Minibinder designs against cobalt-precorrin 5A hydrolase

The target was cobalt-precorrin 5A hydrolase from Acidobacteriaceae, possibly a single domain of it.

Target sequence: MSRSVSIGIGCSSRTTAGDVLDLIRTCGVELAPDIVLATLDRHSTIAQAVSEELGLSLKLFPANILAEVSGVITHSSLAAEKVGTSSVAEASALAALGPDAKLTMPRRTGHLCTCAVAVLQ

Starting binder: SNYPYTVVVEREPAKSPNTRDARLYDKNGNELAVLTVEVPAGATDDELMDAGLDAVQRKHSYVDYDELDAKVV

Predicted complex (target, then binder):
């Protein structure tokens, strides 16, 4: 049975490609060339460096697209707003594979960065 | 800034040489929190910014890294 795998990442303004690589390597994902790396479009510089190092394809998404993704498990919340925002790592991983994708690894935090893994059966 | 939140770290030491005062703001400039941030001795501006990001994530986990920028003043 063929399936697709994506790795979504989230980054601060200070995150390095090395930080992201370290986190991905702790996640237990068996890397293969058909895996898609995904993130928010403003993280493009870091995402390109990581995808080149790992030999992965890359998908970038604008924030408004990620805000509409269903199946996200992790939400941040701010008491004043009452409603949290969706994890970029989770949302981008799901968005990369489409509406039937499911998270297999919810948001995991590394140094200044996050990752998540999704699959599409 | 394209980020919904910013942490602003003061360059001047707070109560000790290894602490700084910092403030968390939303994109409209509303102050959401005040933090004390632990920093290494002789911290550079880069190290101050990194410490600020880490402190916000740790203490105010409702703000994710991808939503957060850092500045030094």
């Amino acid at each position: 049975m063929s399936r697709s795998v994506s790795i979504g990442i989230g980054c601060s303004s200070r995150t390095t490609a090395g930080d992201v690589l370290d986190l991905i390597r702790t996640c237990g994902v068996e890397l293969a060339p058909d895996i898609v790396l995904a993130t928010l479009d403003r993280h493009s510089t870091i995402a390109q460096a990581v995808s080149e190092e790992l030999g992965l394809s890359l998908k970038l998404f604008p924030a408004n697209i990620l805000a509409e993704v269903s199946g996200v498990i992790t939400h941040s919340s701010l008491a004043a707003e009452k409603v949290g925002t969706s994890s970029v790592a989770e949302a981008s991983a799901l968005a990369a594979l489409g509406p039937d994708a499911k998270l297999t690894m919810p948001r995991r935090t590394g140094h200044l960065c996050t990752c998540a893994v999704a699959v599409l059966q | 800034s394209n980020y919904p939140y910013t942490v602003v770290v003061e360059r001047e030491p707070a109560k000790s040489p290894n602490t700084r005062d910092a403030r968390l703001y939303d994109k409209n400039g509303n102050e959401l929190a005040v933090l004390t941030v632990e920093v290494p001795a002789g911290a550079t501006d880069d190290e101050l910014m990194d410490a600020g990001l880490d402190a916000v994530q740790r203490k105010h986990s409702y703000v994710d890294y991808d939503e957060l920028d850092a500045k030094v003043v």

All structures and binding outcomes here were computed, and none was measured in an experiment.

Design 1. Y3->Q + D66->N changed two loop residues of the starting binder. Y3 had rested against target S13 and R42, while D66 had touched G10 and V88 and hydrogen-bonded through its backbone to C11 and R42. The pair was predicted to be harmful, and the starting binder remained the current lead. The model could not place the variant reliably, and neither replacement could be blamed separately.

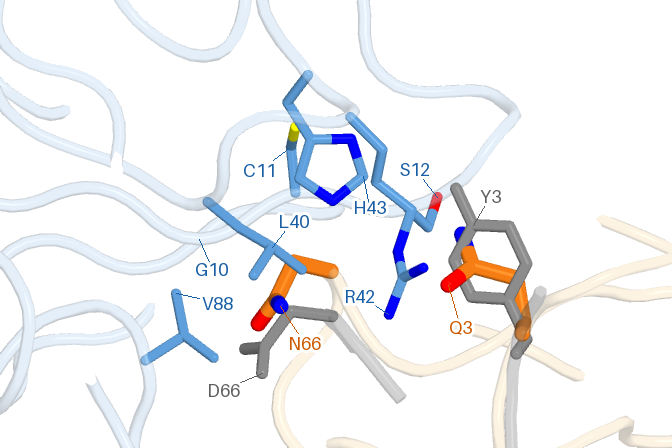
Y3->Q + D66->N, shown with target C11, R42, H43 and V88; old side chains are gray, new ones orange and target residues blue. The close-ups each come from a single predicted structure, whose polar contacts are dashed; the discussion ignores those that don't recur across predictions.

Design 2. D54->M replaced an aspartate in the binder's first helix that only grazed target L112. This design was more likely to bind, by the model, and became the current lead. Methionine lay against target H111, although binder L32 lost contact with target L78. A long, nonpolar side chain probably suited the H111/L112 surface better than a short, charged one.

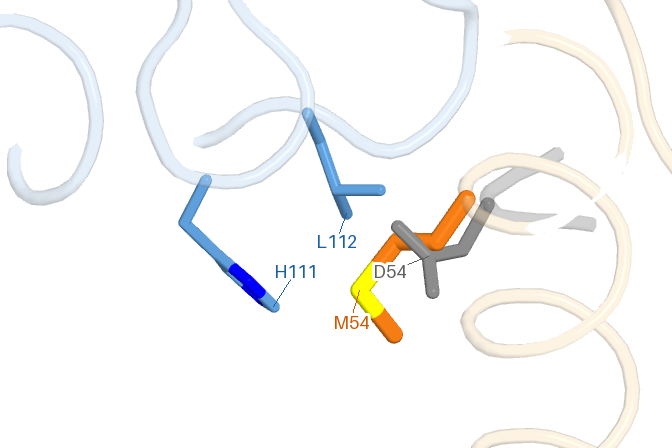
D54->M with target H111 and L112.

Design 3. D50->E lengthened an acid in the same helix that touched target R14 and L112 and formed a salt bridge with R14. The replacement was predicted to be harmless but brought no gain, so it was not kept. Glutamate made the same contacts, suggesting that either length could present the charge.

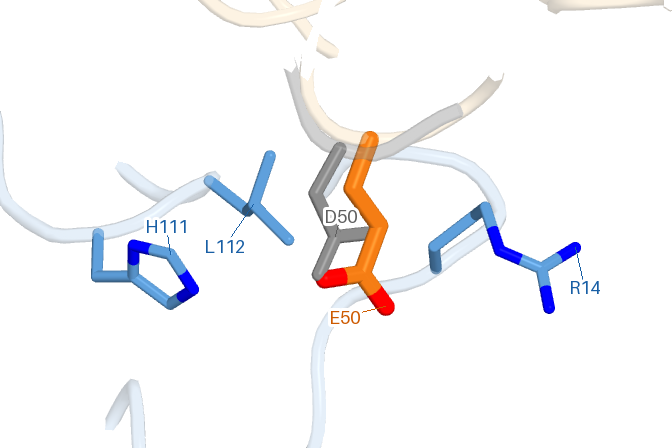
D50->E with target R14, H111 and L112.

Design 4. A70->L enlarged a residue in the binder's fourth strand that had only brushed target S13. By the model, the result was less likely to bind than the current lead, and it was dropped. No dependable bound arrangement emerged. Leucine may have been too bulky here, but there were no contacts to confirm this.

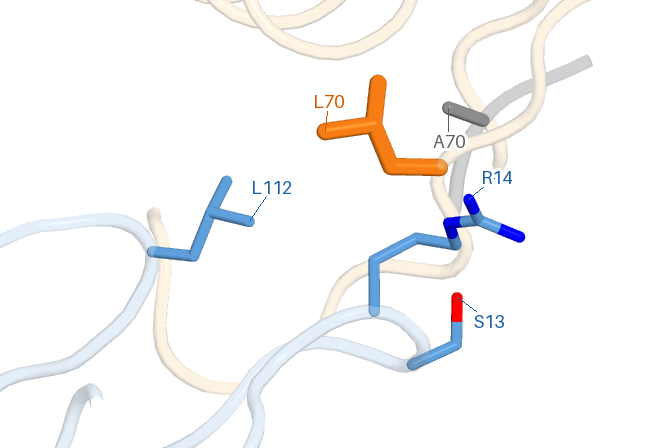
A70->L with target S13, R14 and L112.

Design 5. Y65->F removed the hydroxyl from a binder loop residue lying against target S12, L112 and C113. The replacement was predicted to be very helpful and was carried forward. Phenylalanine kept those neighbors and also reached target T109 and T114. Binder S61 gained a backbone hydrogen bond to target R107, and binder D64 gained a bond to the backbone of target V88, while binder Y3 left target R42. Shedding a hydroxyl that was costly to bury may have let the ring and its loop settle more closely.

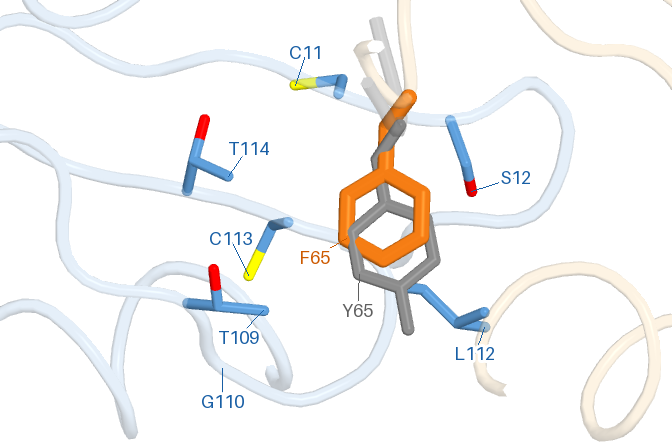
Y65->F with target S12, T109, L112, C113 and T114.

Design 6. M49->Q put an amide in place of a binder helix methionine that leaned on target R14. Predicted to be harmless, it left the current lead unchanged. Glutamine stayed against R14 and hydrogen-bonded to it, and binder Q57 gained a hydrogen bond to target T109. The new bonds may only have repaid the cost of taking polar groups out of water.

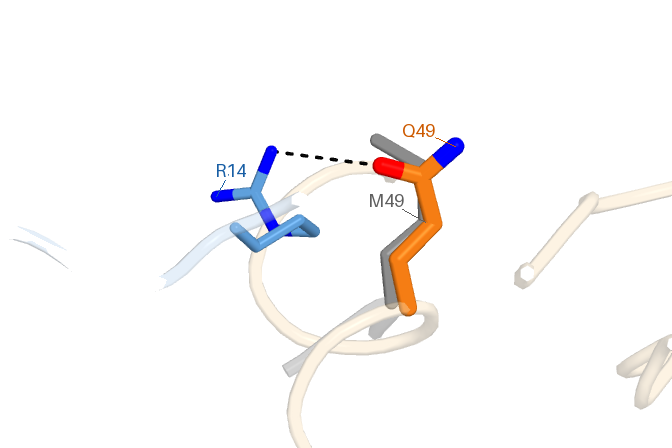
M49->Q with target R14.

Design 7. D46->K + M49->A altered two binder helix residues touching target R14, with which D46 also formed a salt bridge. The model made this design far less likely to bind, and it was discarded. Alanine still touched R14, but lysine hardly did, the salt bridge was gone, and binder D50 no longer lay closely against R14. A positive charge beside arginine was a plausible cause, though the smaller residue at 49 may have contributed.

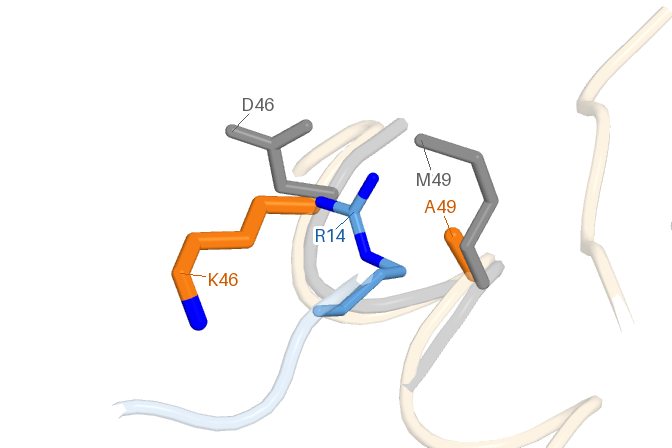
D46->K + M49->A with target R14.

Design 8. M49->L + Q57->H changed the binder methionine beside target R14 and a glutamine in the same helix that skimmed target R107 and T109. Together they were predicted to be helpful, giving a new current lead. Leucine preserved the R14 contact, while histidine rested against T109 and hydrogen-bonded to it. A ring able to do both may have suited threonine, but neither replacement was tested alone.

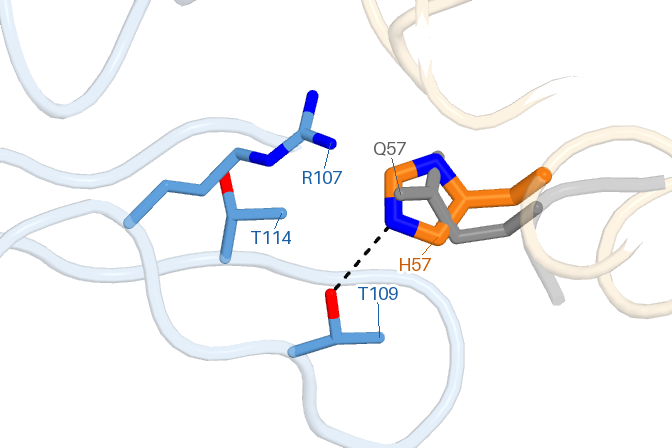
Q57->H with target R107, T109 and T114.

Design 9. M54->D restored the original aspartate where the binder's methionine now covered target H111 and L112. The reversal was predicted to be very harmful and was not kept. Aspartate made only glancing contact with L112, and contacts gained by binder L32 and V63 with target L78 did not compensate. This supported the inference that position 54 needed nonpolar reach.

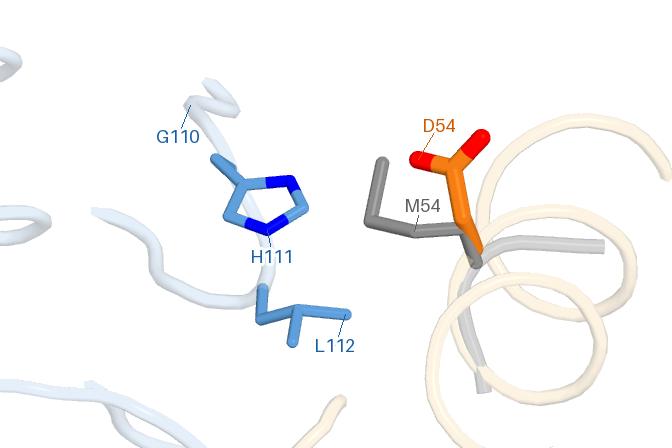
M54->D with target G110, H111 and L112.

Design 10. S61->D replaced a binder loop serine whose backbone hydrogen-bonded to target R107. The design was about as likely to bind as the current lead, by the model, and was set aside. Aspartate lost that bond and only brushed target S76 and R107. The bond may have been dispensable, or attraction to the arginine may have offset its loss.

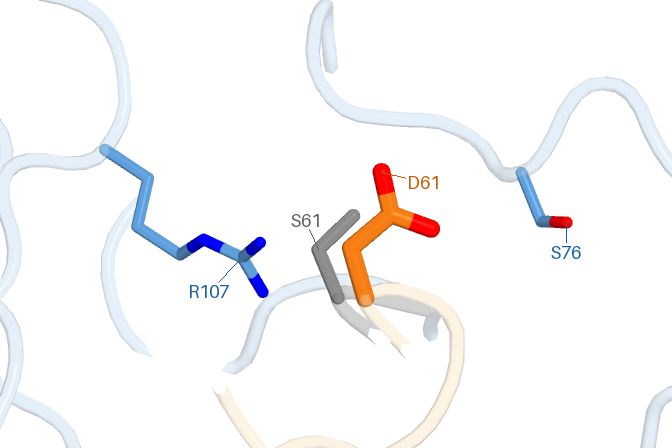
S61->D with target S76 and R107.

Design 11. D64->T + F65->M changed adjacent binder loop residues. D64 had formed a salt bridge with target R107 and a hydrogen bond to the V88 backbone, and F65 had nestled among target S12, T109 and L112 to T114. The combination was predicted to be very harmful, so the current lead stood. Threonine lost both polar interactions and merely grazed target T85 and S86, while methionine kept most of the ring's neighbors but exchanged T109 for C11. Binder S61 also shifted its backbone bond from target R107 to S76. Losing the acid, the rigid ring or both could have explained the decline.

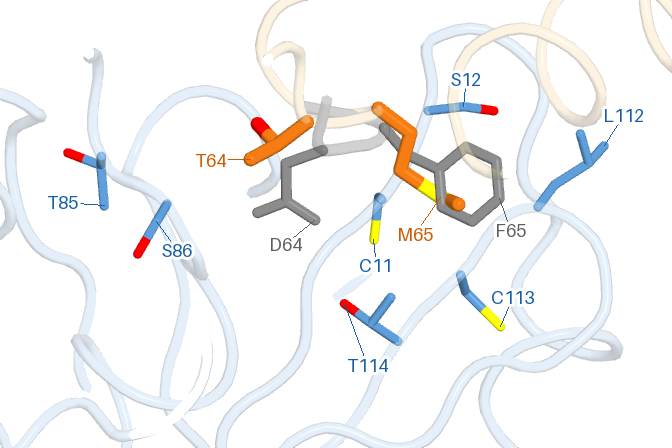
D64->T + F65->M with target C11, T85, S86, L112 and T114.

Design 12. D46->I + H57->S replaced the binder helix residues that formed a salt bridge with target R14 and a hydrogen bond with target T109. Binding was much less likely, by the model, and neither was retained. Both interactions gave way to faint contact, and the hydrogen bonds from binder S61 and D64 to target R107 and V88 also disappeared. Isoleucine lacked the charge and serine probably lacked the reach, but their effects could not be separated.

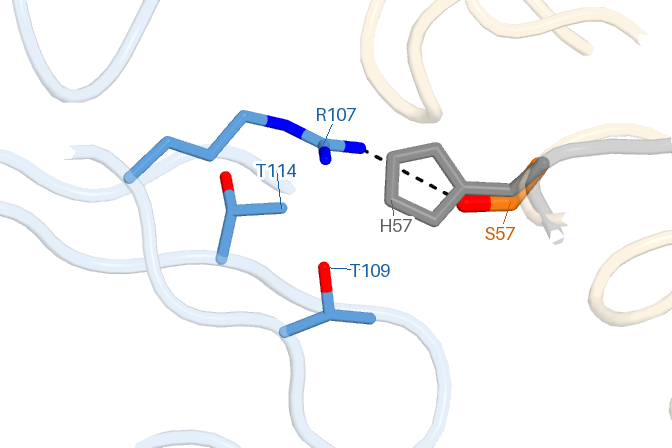
H57->S with target R107, T109 and T114.

Design 13. E67->D + D69->E exchanged acid lengths in the binder's loop and fourth strand. E67 had lightly touched target R42 and T85, and D69 had brushed target S13. The exchange was predicted to be helpful, and this design became the current lead. D67 stayed in loose contact, now also with target G84, while E69 had no persistent partner on the target. These contacts did not explain the gain.

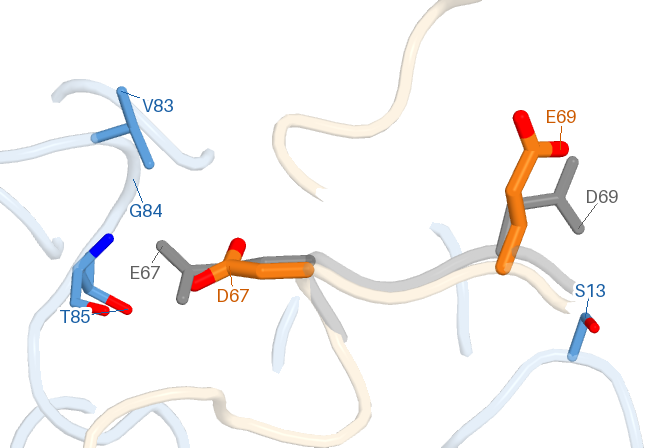
E67->D + D69->E with target S13, G84 and T85.

Design 14. L49->V + H57->F changed the binder leucine against target R14 and the histidine bonded to target T109. Compared with the current lead, the design was far less likely to bind, by the model, and was dropped. Valine still met R14, and phenylalanine lay against target R107 and T109, but the T109 hydrogen bond was lost, as was binder S61's bond to R107. A ring without polar atoms may have been insufficient, although valine could have shared the blame.

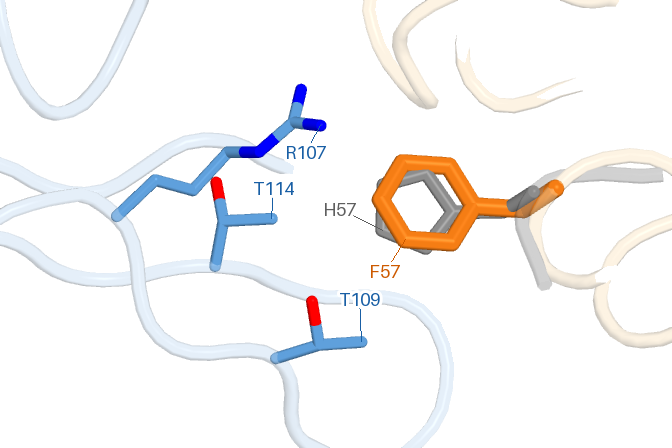
H57->F with target R107, T109 and T114.

Design 15. M54->E put a long acid in place of the binder methionine covering target H111 and L112. It was predicted to be harmful, and methionine stayed. Glutamate only skimmed target G110, H111 and L112. Since both acids fared worse than methionine, nonpolar character seemed to matter as well as length.

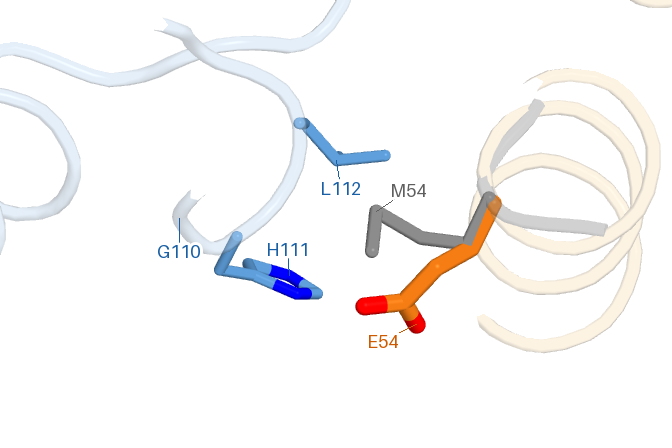
M54->E with target G110, H111 and L112.

Design 16. P4->L replaced a binder loop proline resting on target V83. The model predicted it to be harmless, with no gain, and it was not carried forward. Leucine held no lasting contact with the target, suggesting that the proline's contact contributed little.

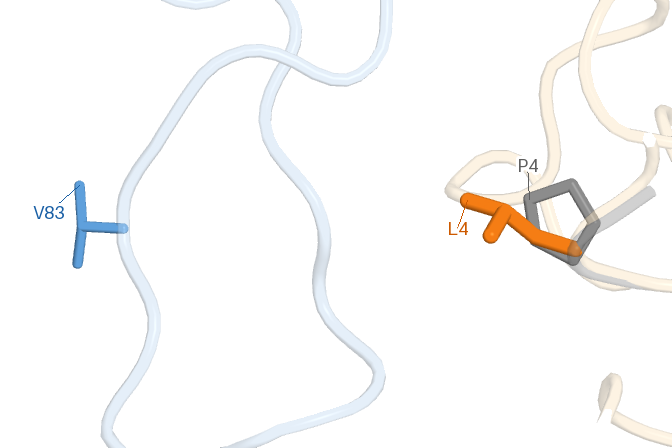
P4->L with target V83.

Design 17. P4->F placed an aromatic ring at the same binder position beside target V83. This design was neither more nor less likely to bind, by the model, so proline stayed. Phenylalanine only brushed target K82, apparently finding no pocket for its extra bulk.

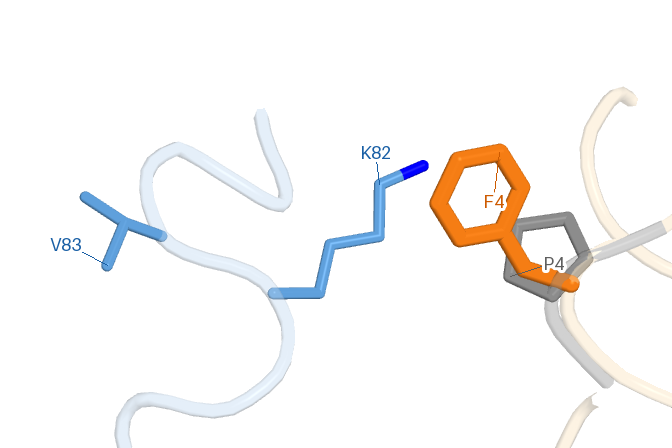
P4->F with target K82 and V83.

Design 18. P4->L + D67->E changed the binder proline on target V83 and the aspartate loosely touching target R42, G84 and T85. The pair was predicted to be harmless, and the current lead was unchanged. Leucine grazed V83, glutamate grazed R42, and binder H57 gained contact with target R107. As P4->L alone had been neutral, acid length at 67 probably mattered little, which pointed tentatively to D69->E as the source of design 13's gain.

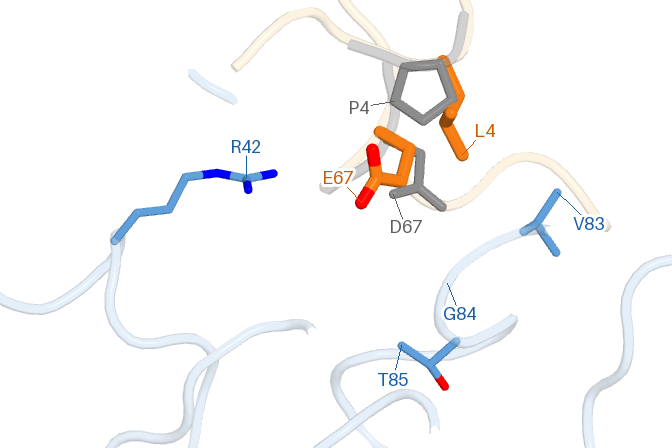
P4->L + D67->E with target R42, V83, G84 and T85.

Design 19. Y62->H shrank a binder loop ring that lay against target S76 and L78. The likelihood of binding stayed about the same, by the model, and tyrosine was retained. Histidine kept the S76 contact but not the one with L78, which therefore seemed dispensable.

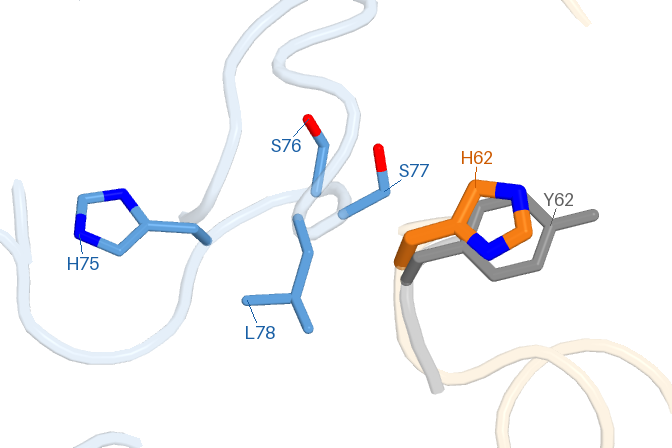
Y62->H with target S76, S77 and L78.

The best overall was design 13, carrying M49->L + D54->M + Q57->H + Y65->F + E67->D + D69->E. By the model, it was far more likely to bind than the starting binder, and its interface was predicted with confidence.

Final binder: SNYPYTVVVEREPAKSPNTRDARLYDKNGNELAVLTVEVPAGATDDELLDAGLMAVHRKHSYVDFDDLEAKVV

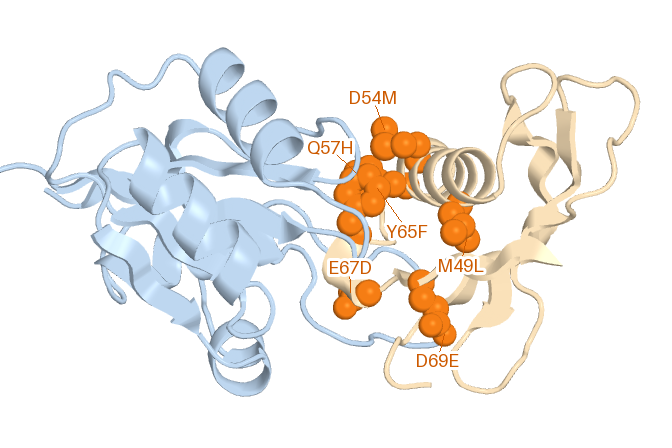
The final complex, with the target pale blue, the binder pale orange and side chains that differ from the start as orange spheres.

The predictions favored a binder that met this target with a helix and the loop after it. In the helix, they favored acids at 46 and 50 to pair with target R14, with either aspartate or glutamate serving at 50. Binder L49 and L53 also lay against R14, and position 49 appeared to accept methionine or glutamine too. Methionine at 54 was the preferred cover for target H111 and L112. Histidine at 57 offered target T109 both a ring and a hydrogen bond, though that preference rested on paired replacements.

In the loop, the largest gain came from phenylalanine at 65, among target S12, T109 and L112 to T114. The favored design flanked it with aspartates: D64 for target R107 and the V88 backbone, and D66 for hydrogen bonds with target C11, R42 and H43. Binder positions 4, 61, 62 and 67 tolerated the alternatives tried, and the possible benefit of glutamate at 69 remained unexplained.

The predictions argued against acids at 54, tyrosine at 65 and leucine at 70. Less certainly, because each was changed alongside another residue, they argued against removing the acids at 46, 64 or 66, or giving up H57 or the ring at 65.